Student: The target is a DUF2849 domain-containing protein from Alphaproteobacteria: MVVKVLTANRLIDGQAVWLGADGSWQETINGALVARHAEAVSALEDAGKVAAKANLVVDVNLIDVEERDEGLYPIRLRERIRLSGPTIITLGQSFLKQAS
The starting antibody Fv, numbered sequentially along each chain, is: VH: QVQLQQSDAELVKPGASVKISCKASGYTFTGYIMHWVKQKPEQGLEWIGYIFPLFGITKYNEKFKGKATLTADKSSSTAYMQLNSLTSEDSAVYFCKMTDPDYWGQGTTLTVSS VL: DIVMTQSQKFMSTSLGNRVSVTCKASQNVDDYVAWFQQKPGQSPKTLIYSADYRHSGVPDRFTGSGSGTDFTLTINNVQSEDLAEYFCQQGGRFPITFGGGTKLEIK

This is the structural model for those sequences.
């Protein structure tokens, strides 16, 4: 089933993060708050607008993910690459790990 | 194991205000929207609005703007609905309702009597 | 606002029969329709969500169907405990709206 999660980049360090149900921005996708119904998706869109104004995160986006046995799987390749996170030293290997 | 426990029935005079509570358990309260629904006897259901406790985001049915105010206390996992300037038309059963997954509170009967 | 119309306010049937409760939306709501059962003095109970998905613990004699504007709740092999009022709800457009209800009687 394809569902929606809210993702962003943390302002202070650029780390890819996902909004959890407890309100924390998490560095892994598997604890992300999932929206399955239309009204829940609409509420998550509104939450994204509020979060963008808070200046703790940037590039807030609602993305499509598939629920799989091993966890949440982003539909778009760009979002799968973000799962490994950017580091200055290992950025290229992070791309290859997700893309391969 | 989700449970929504609403406050007790209220008997109030016209012109007063009332605050109905809905205490949630069995899930992460902040992460899910909470709806409020009005039901008058022998009538259908009316959606009042919702609150998304994580950010305090509310959305109201236009019919209930100015009548209802939705709030939440994250620390107690409790949603609240305040109804102002009560009249006999506000006498109803009020439900809190979680969506995704779908669970209903037991209802709170409000009687506004002169 | 989207009007959800349940054209039959009352239905009567016998034990073991099959009944269908209908609901029509004034605009397309895709499959964002839920069905609720409410017995006298009780809170509503969710039967069906997303038009045709049965909620946890709901007997398989309850089935939902439809998409767009026309939706049906079907109760097969009606039991005495099915004496209740049945409501549809759309959640695809704000404000969320409910049908007027259909009371099922068992003779």
């Amino acid at each position: 089933m394809v569902v929606k999660v809210l993702t962003a980049n943390r302002l202070i360090d650029g780390q890819a993060v996902w909004l959890g149900a407890d309100g924390s921005w998490q560095e892994t996708i598997n604890g992300a708050l999932v929206a399955r119904h239309a009204e829940a998706v609409s509420a998550l869109e509104d939450a994204g607008k509020v979060a963008a104004k808070a200046n703790l995160v940037v590039d807030v986006n609602l993305i499509d993910v598939e629920e799989r046995d091993e966890g949440l799987y982003p539909i778009r390749l760009r979002e799968r690459i973000r799962l490994s996170g950017p580091t200055i030293i290992t950025l290229g290997q992070s791309f290859l790990k997700q893309a391969s | 194991q989700v449970q929504l426990q609403q406050s007790d029935a209220e008997l109030v005079k016209p012109g007063a205000s009332v605050k109905i509570s809905c205490k949630a358990s069995g899930y992460t309260f902040t992460g899910y929207i909470m709806h409020w629904v009005k039901q008058k006897p022998e009538q259908g259901l009316e959606w009042i609005g919702y609150i998304f406790p994580l950010f305090g985001i509310t959305k109201y049915n236009e019919k209930f703007k100015g009548k209802a105010t939705l709030t939440a206390d994250k620390s107690s996992s409790t949603a609240y609905m305040q109804l102002n300037s009560l009249t006999s038309e506000d006498s109803a059963v009020y439900f809190c309702k979680m969506t995704d997954p779908d669970y209903w509170g037991q209802g709170t009967t409000l009687t506004v009597s002169s | 606002d989207i009007v959800m119309t349940q054209s039959q306010k009352f239905m009567s049937t016998s034990l073991g029969n099959r009944v269908s409760v209908t609901c029509k939306a004034s605009q397309n709501v895709d499959d964002y329709v839920a069905w609720f059962q409410q017995k006298p003095g009780q809170s509503p109970k969710t039967l069906i969500y997303s038009a045709d998905y049965r909620h946890s613990g709901v007997p398989d004699r309850f089935t939902g169907s439809g998409s767009g504007t026309d939706f049906t709740l079907t109760i097969n092999n009606v039991q005495s405990e099915d004496l209740a009022e049945y409501f549809c709800q759309q959640g695809g457009r704000f404000p969320i709206t409910f049908g007027g209800g259909t009371k099922l009687e068992i003779k």

Tutor: All structures and binding effects here are model predictions, and none is an experimental finding.

Student: What does heavy-chain G31->W/Y32->E do in CDR-H1?

Tutor: The starting design has no reliable pose, so neither residue has known contacts. The variant comes out behind in the prediction. It also lacks a pose, leaving the reason unclear.

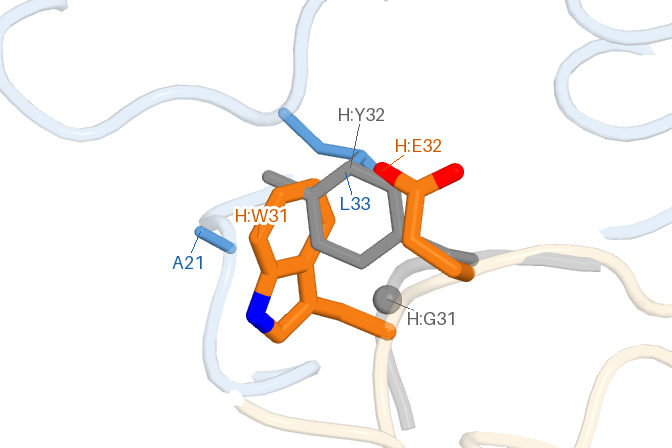
Heavy-chain G31->W/Y32->E near target A21 and L33, with old side chains gray, new ones orange and target residues blue. Each close-up shows one of several predicted models, with close polar atoms joined by dashes; the text goes by what most predictions agree on, which may be fewer bonds.

Student: And heavy-chain T30->Q/G31->S, in the same loop?

Tutor: Again there are no contacts to start from. This probably scores below the starting design, and no pose emerges to explain why.

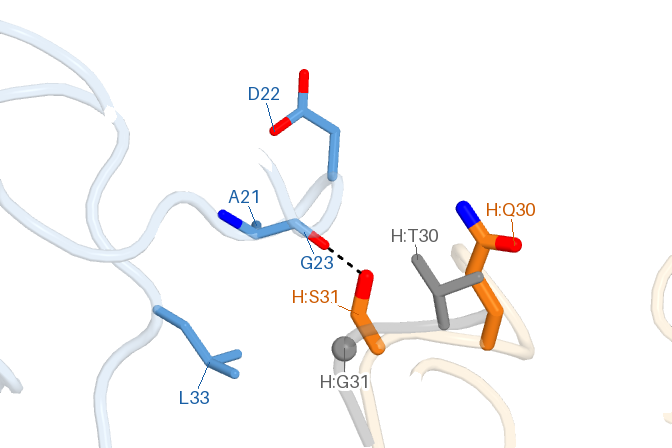
Heavy-chain T30->Q/G31->S near target A21, D22, G23 and L33.

Student: What about heavy-chain L54->M with light-chain H55->N?

Tutor: These sit in CDR-H2 and CDR-L2, with no established contacts. The pair is predicted to improve binding and becomes the template. A pose appears, with heavy-chain M54 against target L19, A21 and G23, while light-chain N55 makes no lasting contact. Flexible methionine may fit that nonpolar patch, though neither replacement is tested alone.

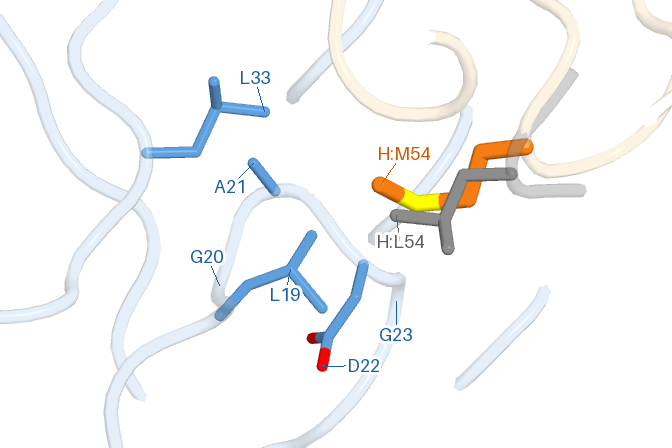
Heavy-chain L54->M near target L19, A21 and G23.

Student: How does heavy-chain F52->Y/T99->H fare?

Tutor: Heavy-chain F52 rests on target A43 in a helix, and T99 of CDR-H3 meets target H37 and E39. The variant scores far below the template and loses its pose. A buried hydroxyl or a crowding histidine ring could be responsible.

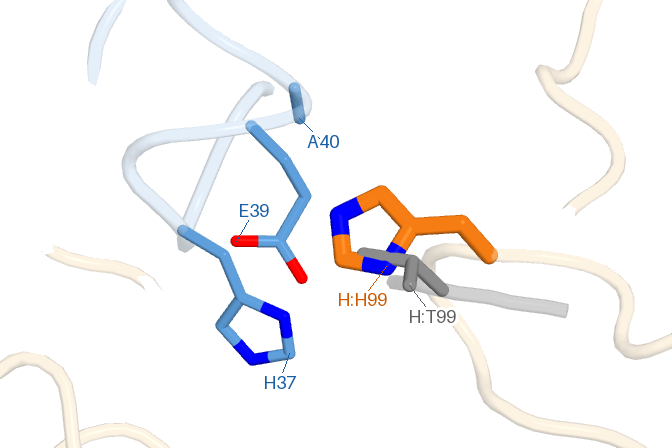
Heavy-chain T99->H near target H37, E39 and A40.

Student: Next is heavy-chain D100->E with light-chain D31->I.

Tutor: Heavy-chain D100 lies against target R36 and H37, forming a salt bridge and a backbone hydrogen bond with R36. Light-chain D31, in CDR-L1, has no regular partner. The pair is predicted to bind more tightly and is kept. E100 retains the packing but neither polar bond, and light-chain I31 stays free. Heavy-chain F52 now also reaches target A47, so the fit may have shifted, but the contacts don't fully explain the gain.

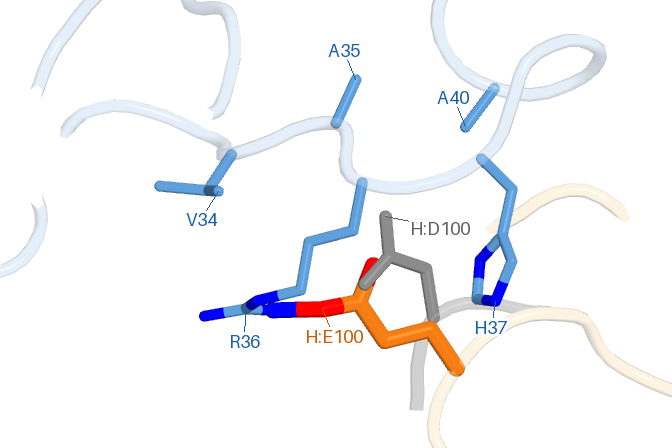
Heavy-chain D100->E near target R36 and H37.

Student: What happens with heavy-chain F52->M/F55->Y?

Tutor: In CDR-H2, F52 covers target A43 and A47, and F55 covers target A47 and V50. This comes out ahead in the prediction, giving a new template. M52 keeps only A43, while Y55 keeps both partners. Heavy-chain T30, Y32 and Y50 gain contacts with target D22, A21 and A43 respectively, as heavy-chain M54, I57 and T99 lose some. Trading a rigid ring for methionine may let the loops settle differently.

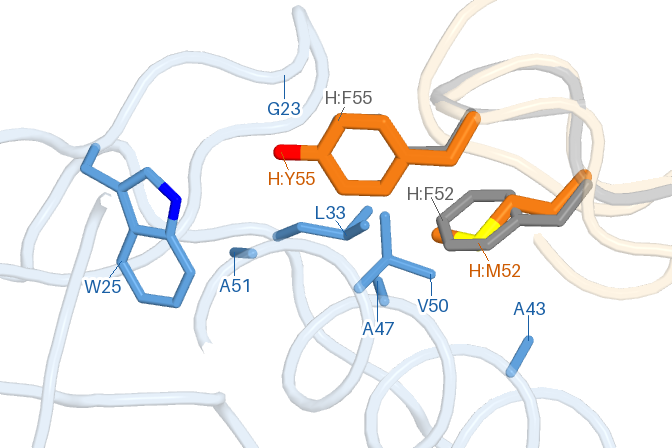
Heavy-chain F52->M/F55->Y near target A43, A47 and V50.

Student: And heavy-chain I33->L/G56->D?

Tutor: I33 in CDR-H1 touches target E39, while G56 in CDR-H2 has no steady partner. The variant scores above the template, and both replacements carry forward. Heavy-chain L33 spans target E39 and A43, D56 stays free, and light-chain I96 loses touch with target E39. Leucine branches farther from the backbone, which may suit this helix face, although D56 could contribute indirectly.

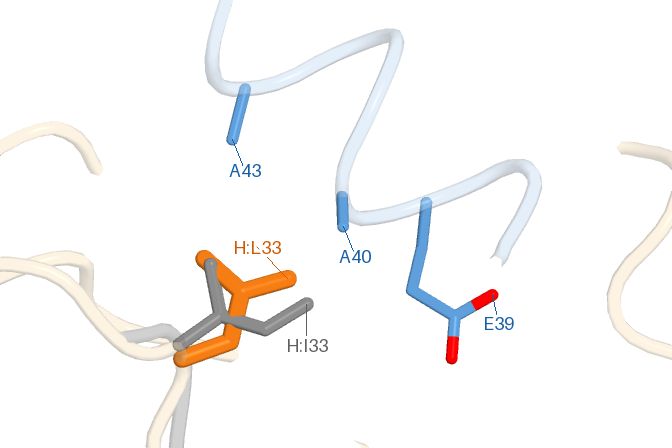
Heavy-chain I33->L near target E39, A40 and A43.

Student: What about heavy-chain M34->I with light-chain I96->A?

Tutor: Neither residue, in CDR-H1 and CDR-L3 respectively, consistently touches the target. The pair is predicted to impair binding. The new side chains make no contact either, but light-chain F94 leaves target E39 and S42. Heavy-chain L33 gains target A40, and heavy-chain K59 hydrogen-bonds to target S42. The original residues may support the loops from behind.

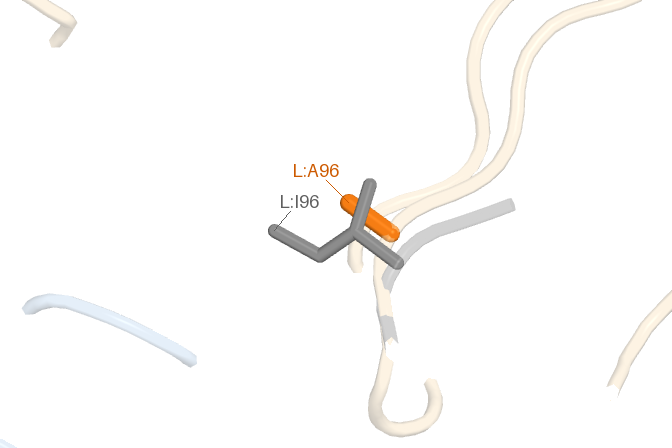
Close-up of light-chain I96->A, with no target residue near enough to draw.

Student: How about heavy-chain P101->L with light-chain D30->E?

Tutor: These CDR-H3 and CDR-L1 residues also lack steady contacts. The prediction is essentially unchanged, so the template stays. Both new residues remain off the target. Contacts appearing elsewhere, such as heavy-chain E100 with target A40, bring no evident benefit.

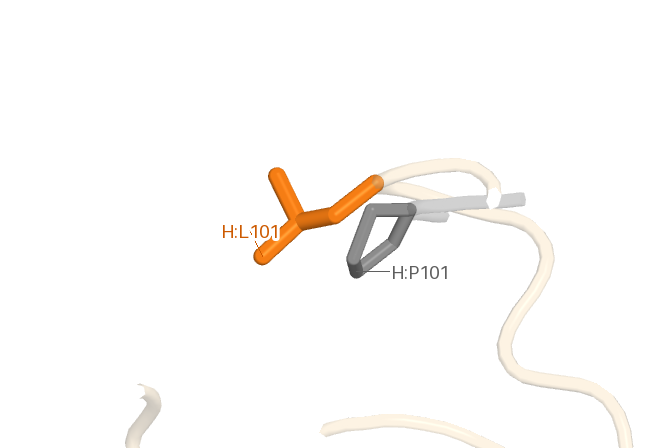
Close-up of heavy-chain P101->L, with no target residue near enough to draw.

Student: What does heavy-chain L33->F with light-chain S50->D do?

Tutor: Heavy-chain L33 sits on target E39 and A43, and light-chain S50 in CDR-L2 grazes target H37. The variant is predicted to bind far more weakly, and no dependable pose remains. Phenylalanine may be too large against the helix, or the new charge may be poorly accommodated beside H37.

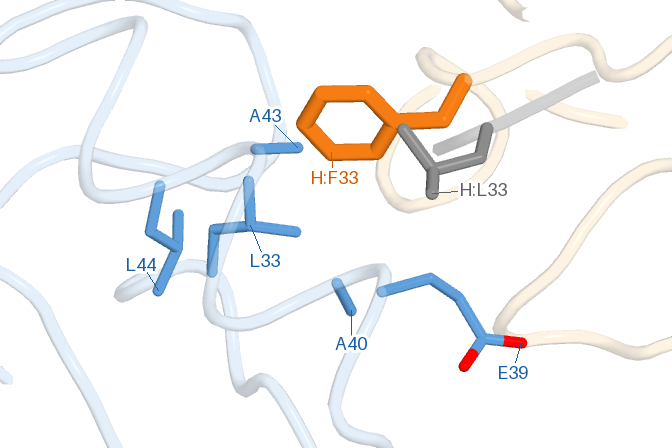
Heavy-chain L33->F near target E39, A40 and A43.

Student: And heavy-chain Y50->K/I57->R?

Tutor: In CDR-H2, Y50 contacts target A43, and I57 lies along target D46 and A47. This comes out far behind in the prediction, with the pose lost. Although the helix has acidic residues, its alanines offer no partner for a charge, so giving up nonpolar packing is a plausible cause.

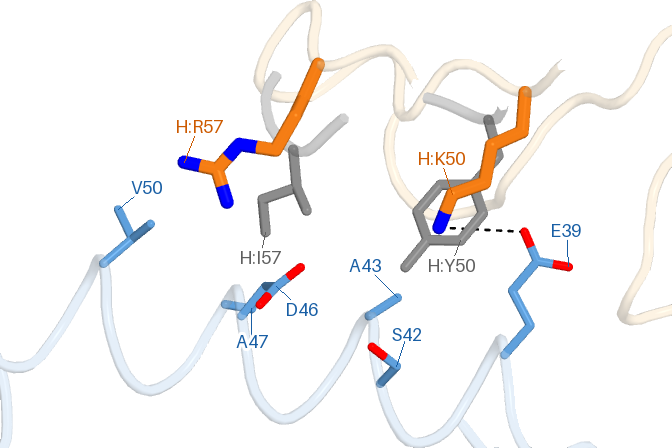
Heavy-chain Y50->K/I57->R near target A43, D46 and A47.

Student: What about heavy-chain T30->I with light-chain Y32->W?

Tutor: Heavy-chain T30 hydrogen-bonds to the backbone of target A21 and touches D22. Light-chain Y32, in CDR-L1, rests on target A38. The pair scores about level with the template and is not kept. I30 retains D22 but loses the bond, and heavy-chain T28 leaves D22. Light-chain W32 adds target H37, so gains and losses may cancel.

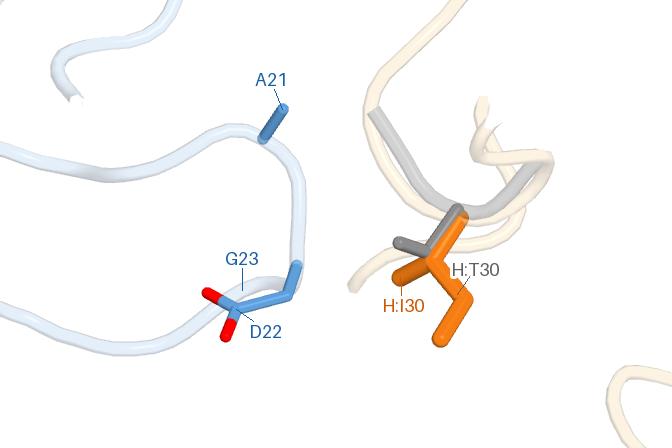
Heavy-chain T30->I near target A21, D22 and G23.

Student: Next comes heavy-chain Y55->H with light-chain G91->L.

Tutor: Heavy-chain Y55 now covers target A47, V50 and A51, while light-chain G91 in CDR-L3 only brushes target A38 and E39. Binding is predicted to be weaker. H55 keeps only V50, and light-chain L91 is as marginal as the glycine. The smaller, more polar ring probably covers this hydrophobic patch less well.

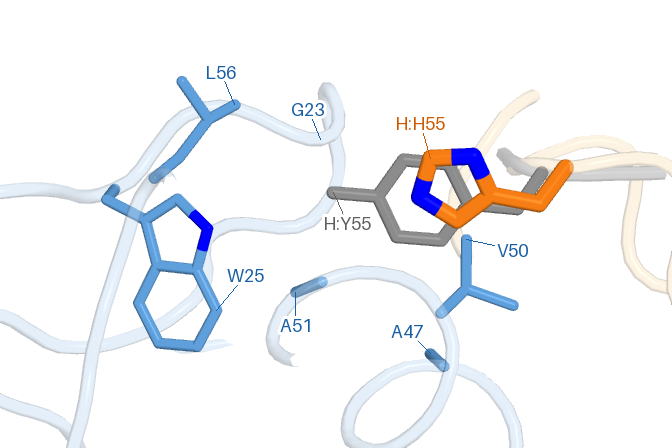
Heavy-chain Y55->H near target A47, V50 and A51.

Student: How does heavy-chain T99->V/E100->K fare?

Tutor: T99 touches target H37. In the current template, E100 lies along target A35, R36 and H37 and hydrogen-bonds to the backbone of the last two. The variant scores far below it and has no reliable pose. Lysine cannot accept those bonds and puts a positive charge near R36, though losing the threonine hydroxyl may also matter.

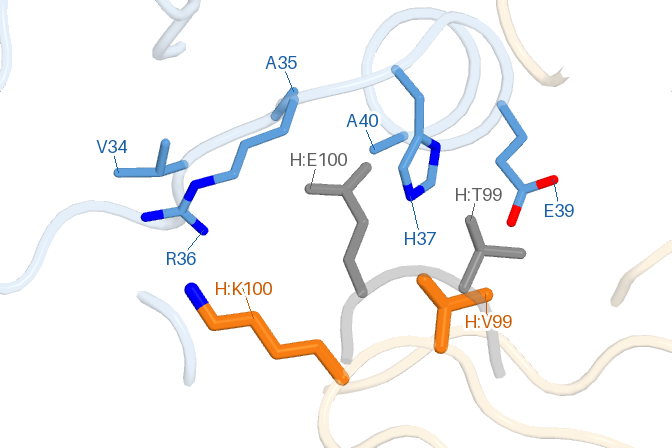
Heavy-chain T99->V/E100->K near target A35, R36 and H37.

Student: And heavy-chain E100->Q with light-chain G91->S?

Tutor: Heavy-chain E100 again starts on that target loop, with light-chain G91 at the fringe of target A38 and E39. The prediction is about even, and the template stands. Q100 keeps the packing and hydrogen-bonds to the backbone of target V34 and R36, while light-chain S91 remains peripheral. This suggests that hydrogen bonding can serve here without a negative charge.

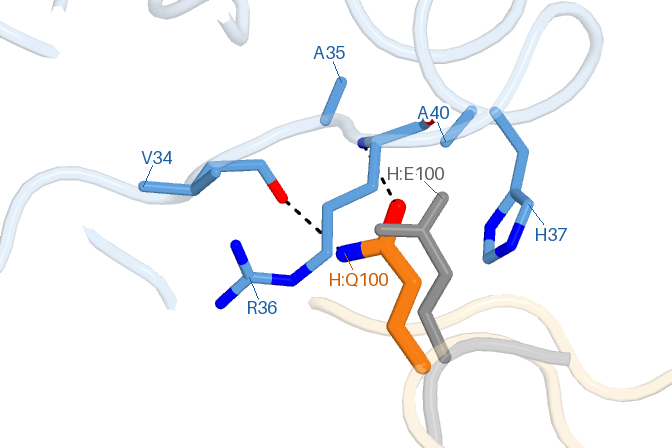
Heavy-chain E100->Q near target V34, A35, R36 and H37.

Student: What about heavy-chain E100->R with light-chain S50->L?

Tutor: Heavy-chain E100 holds the backbone of target R36 and H37, and light-chain S50 just reaches H37. The pair is predicted to impair binding severely, and the pose is lost. As with lysine, a positive side chain that cannot accept hydrogen bonds may be at fault, but leucine could also crowd H37.

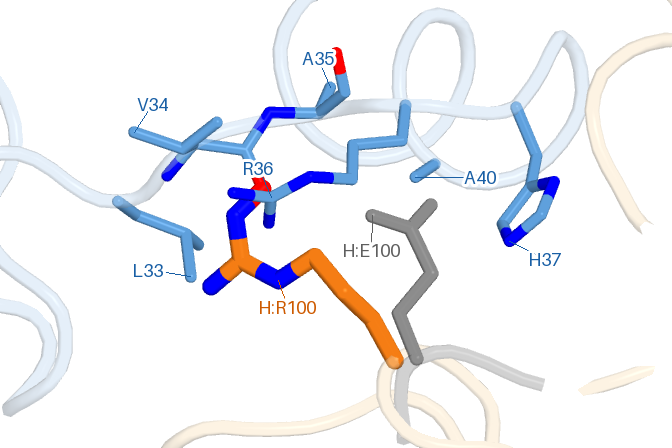
Heavy-chain E100->R near target A35, R36 and H37.

Student: Which design is best overall?

Tutor: The template from round seven, with heavy-chain I33->L/F52->M/L54->M/F55->Y/G56->D/D100->E and light-chain D31->I/H55->N. It scores far above the start, with a moderately confident predicted interface: VH: QVQLQQSDAELVKPGASVKISCKASGYTFTGYLMHWVKQKPEQGLEWIGYIMPMYDITKYNEKFKGKATLTADKSSSTAYMQLNSLTSEDSAVYFCKMTEPDYWGQGTTLTVSS VL: DIVMTQSQKFMSTSLGNRVSVTCKASQNVDIYVAWFQQKPGQSPKTLIYSADYRNSGVPDRFTGSGSGTDFTLTINNVQSEDLAEYFCQQGGRFPITFGGGTKLEIK

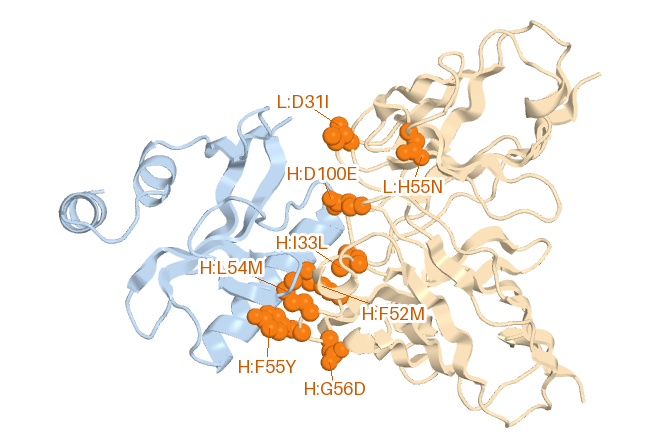
The final complex, with the target pale blue, the binder pale orange and side chains that differ from the start as orange spheres.

Student: So what does this target want from a binder?

Tutor: The predictions favor largely nonpolar cover of the helix from target E39 to A51. That means medium aliphatic side chains at heavy-chain 33, 52 and 57, and large aromatics at heavy-chain 50 and 55, with light-chain Y32 and F94 around the helix's start. Around target A21, they favor flexible methionine at heavy-chain 54 and a retained G31, whose backbone hydrogen-bonds to A21. The target loop at A35 to H37 suits glutamate or glutamine at heavy-chain 100, beside threonine at 99.

Since the replacements come in pairs, individual blame is uncertain. Still, the predictions argue against positive charges at heavy-chain 50, 57 and 100, rings at heavy-chain 33 and 99, and histidine at heavy-chain 55. They also suggest keeping light-chain S50 and the possible supporting residues, heavy-chain M34 and light-chain I96.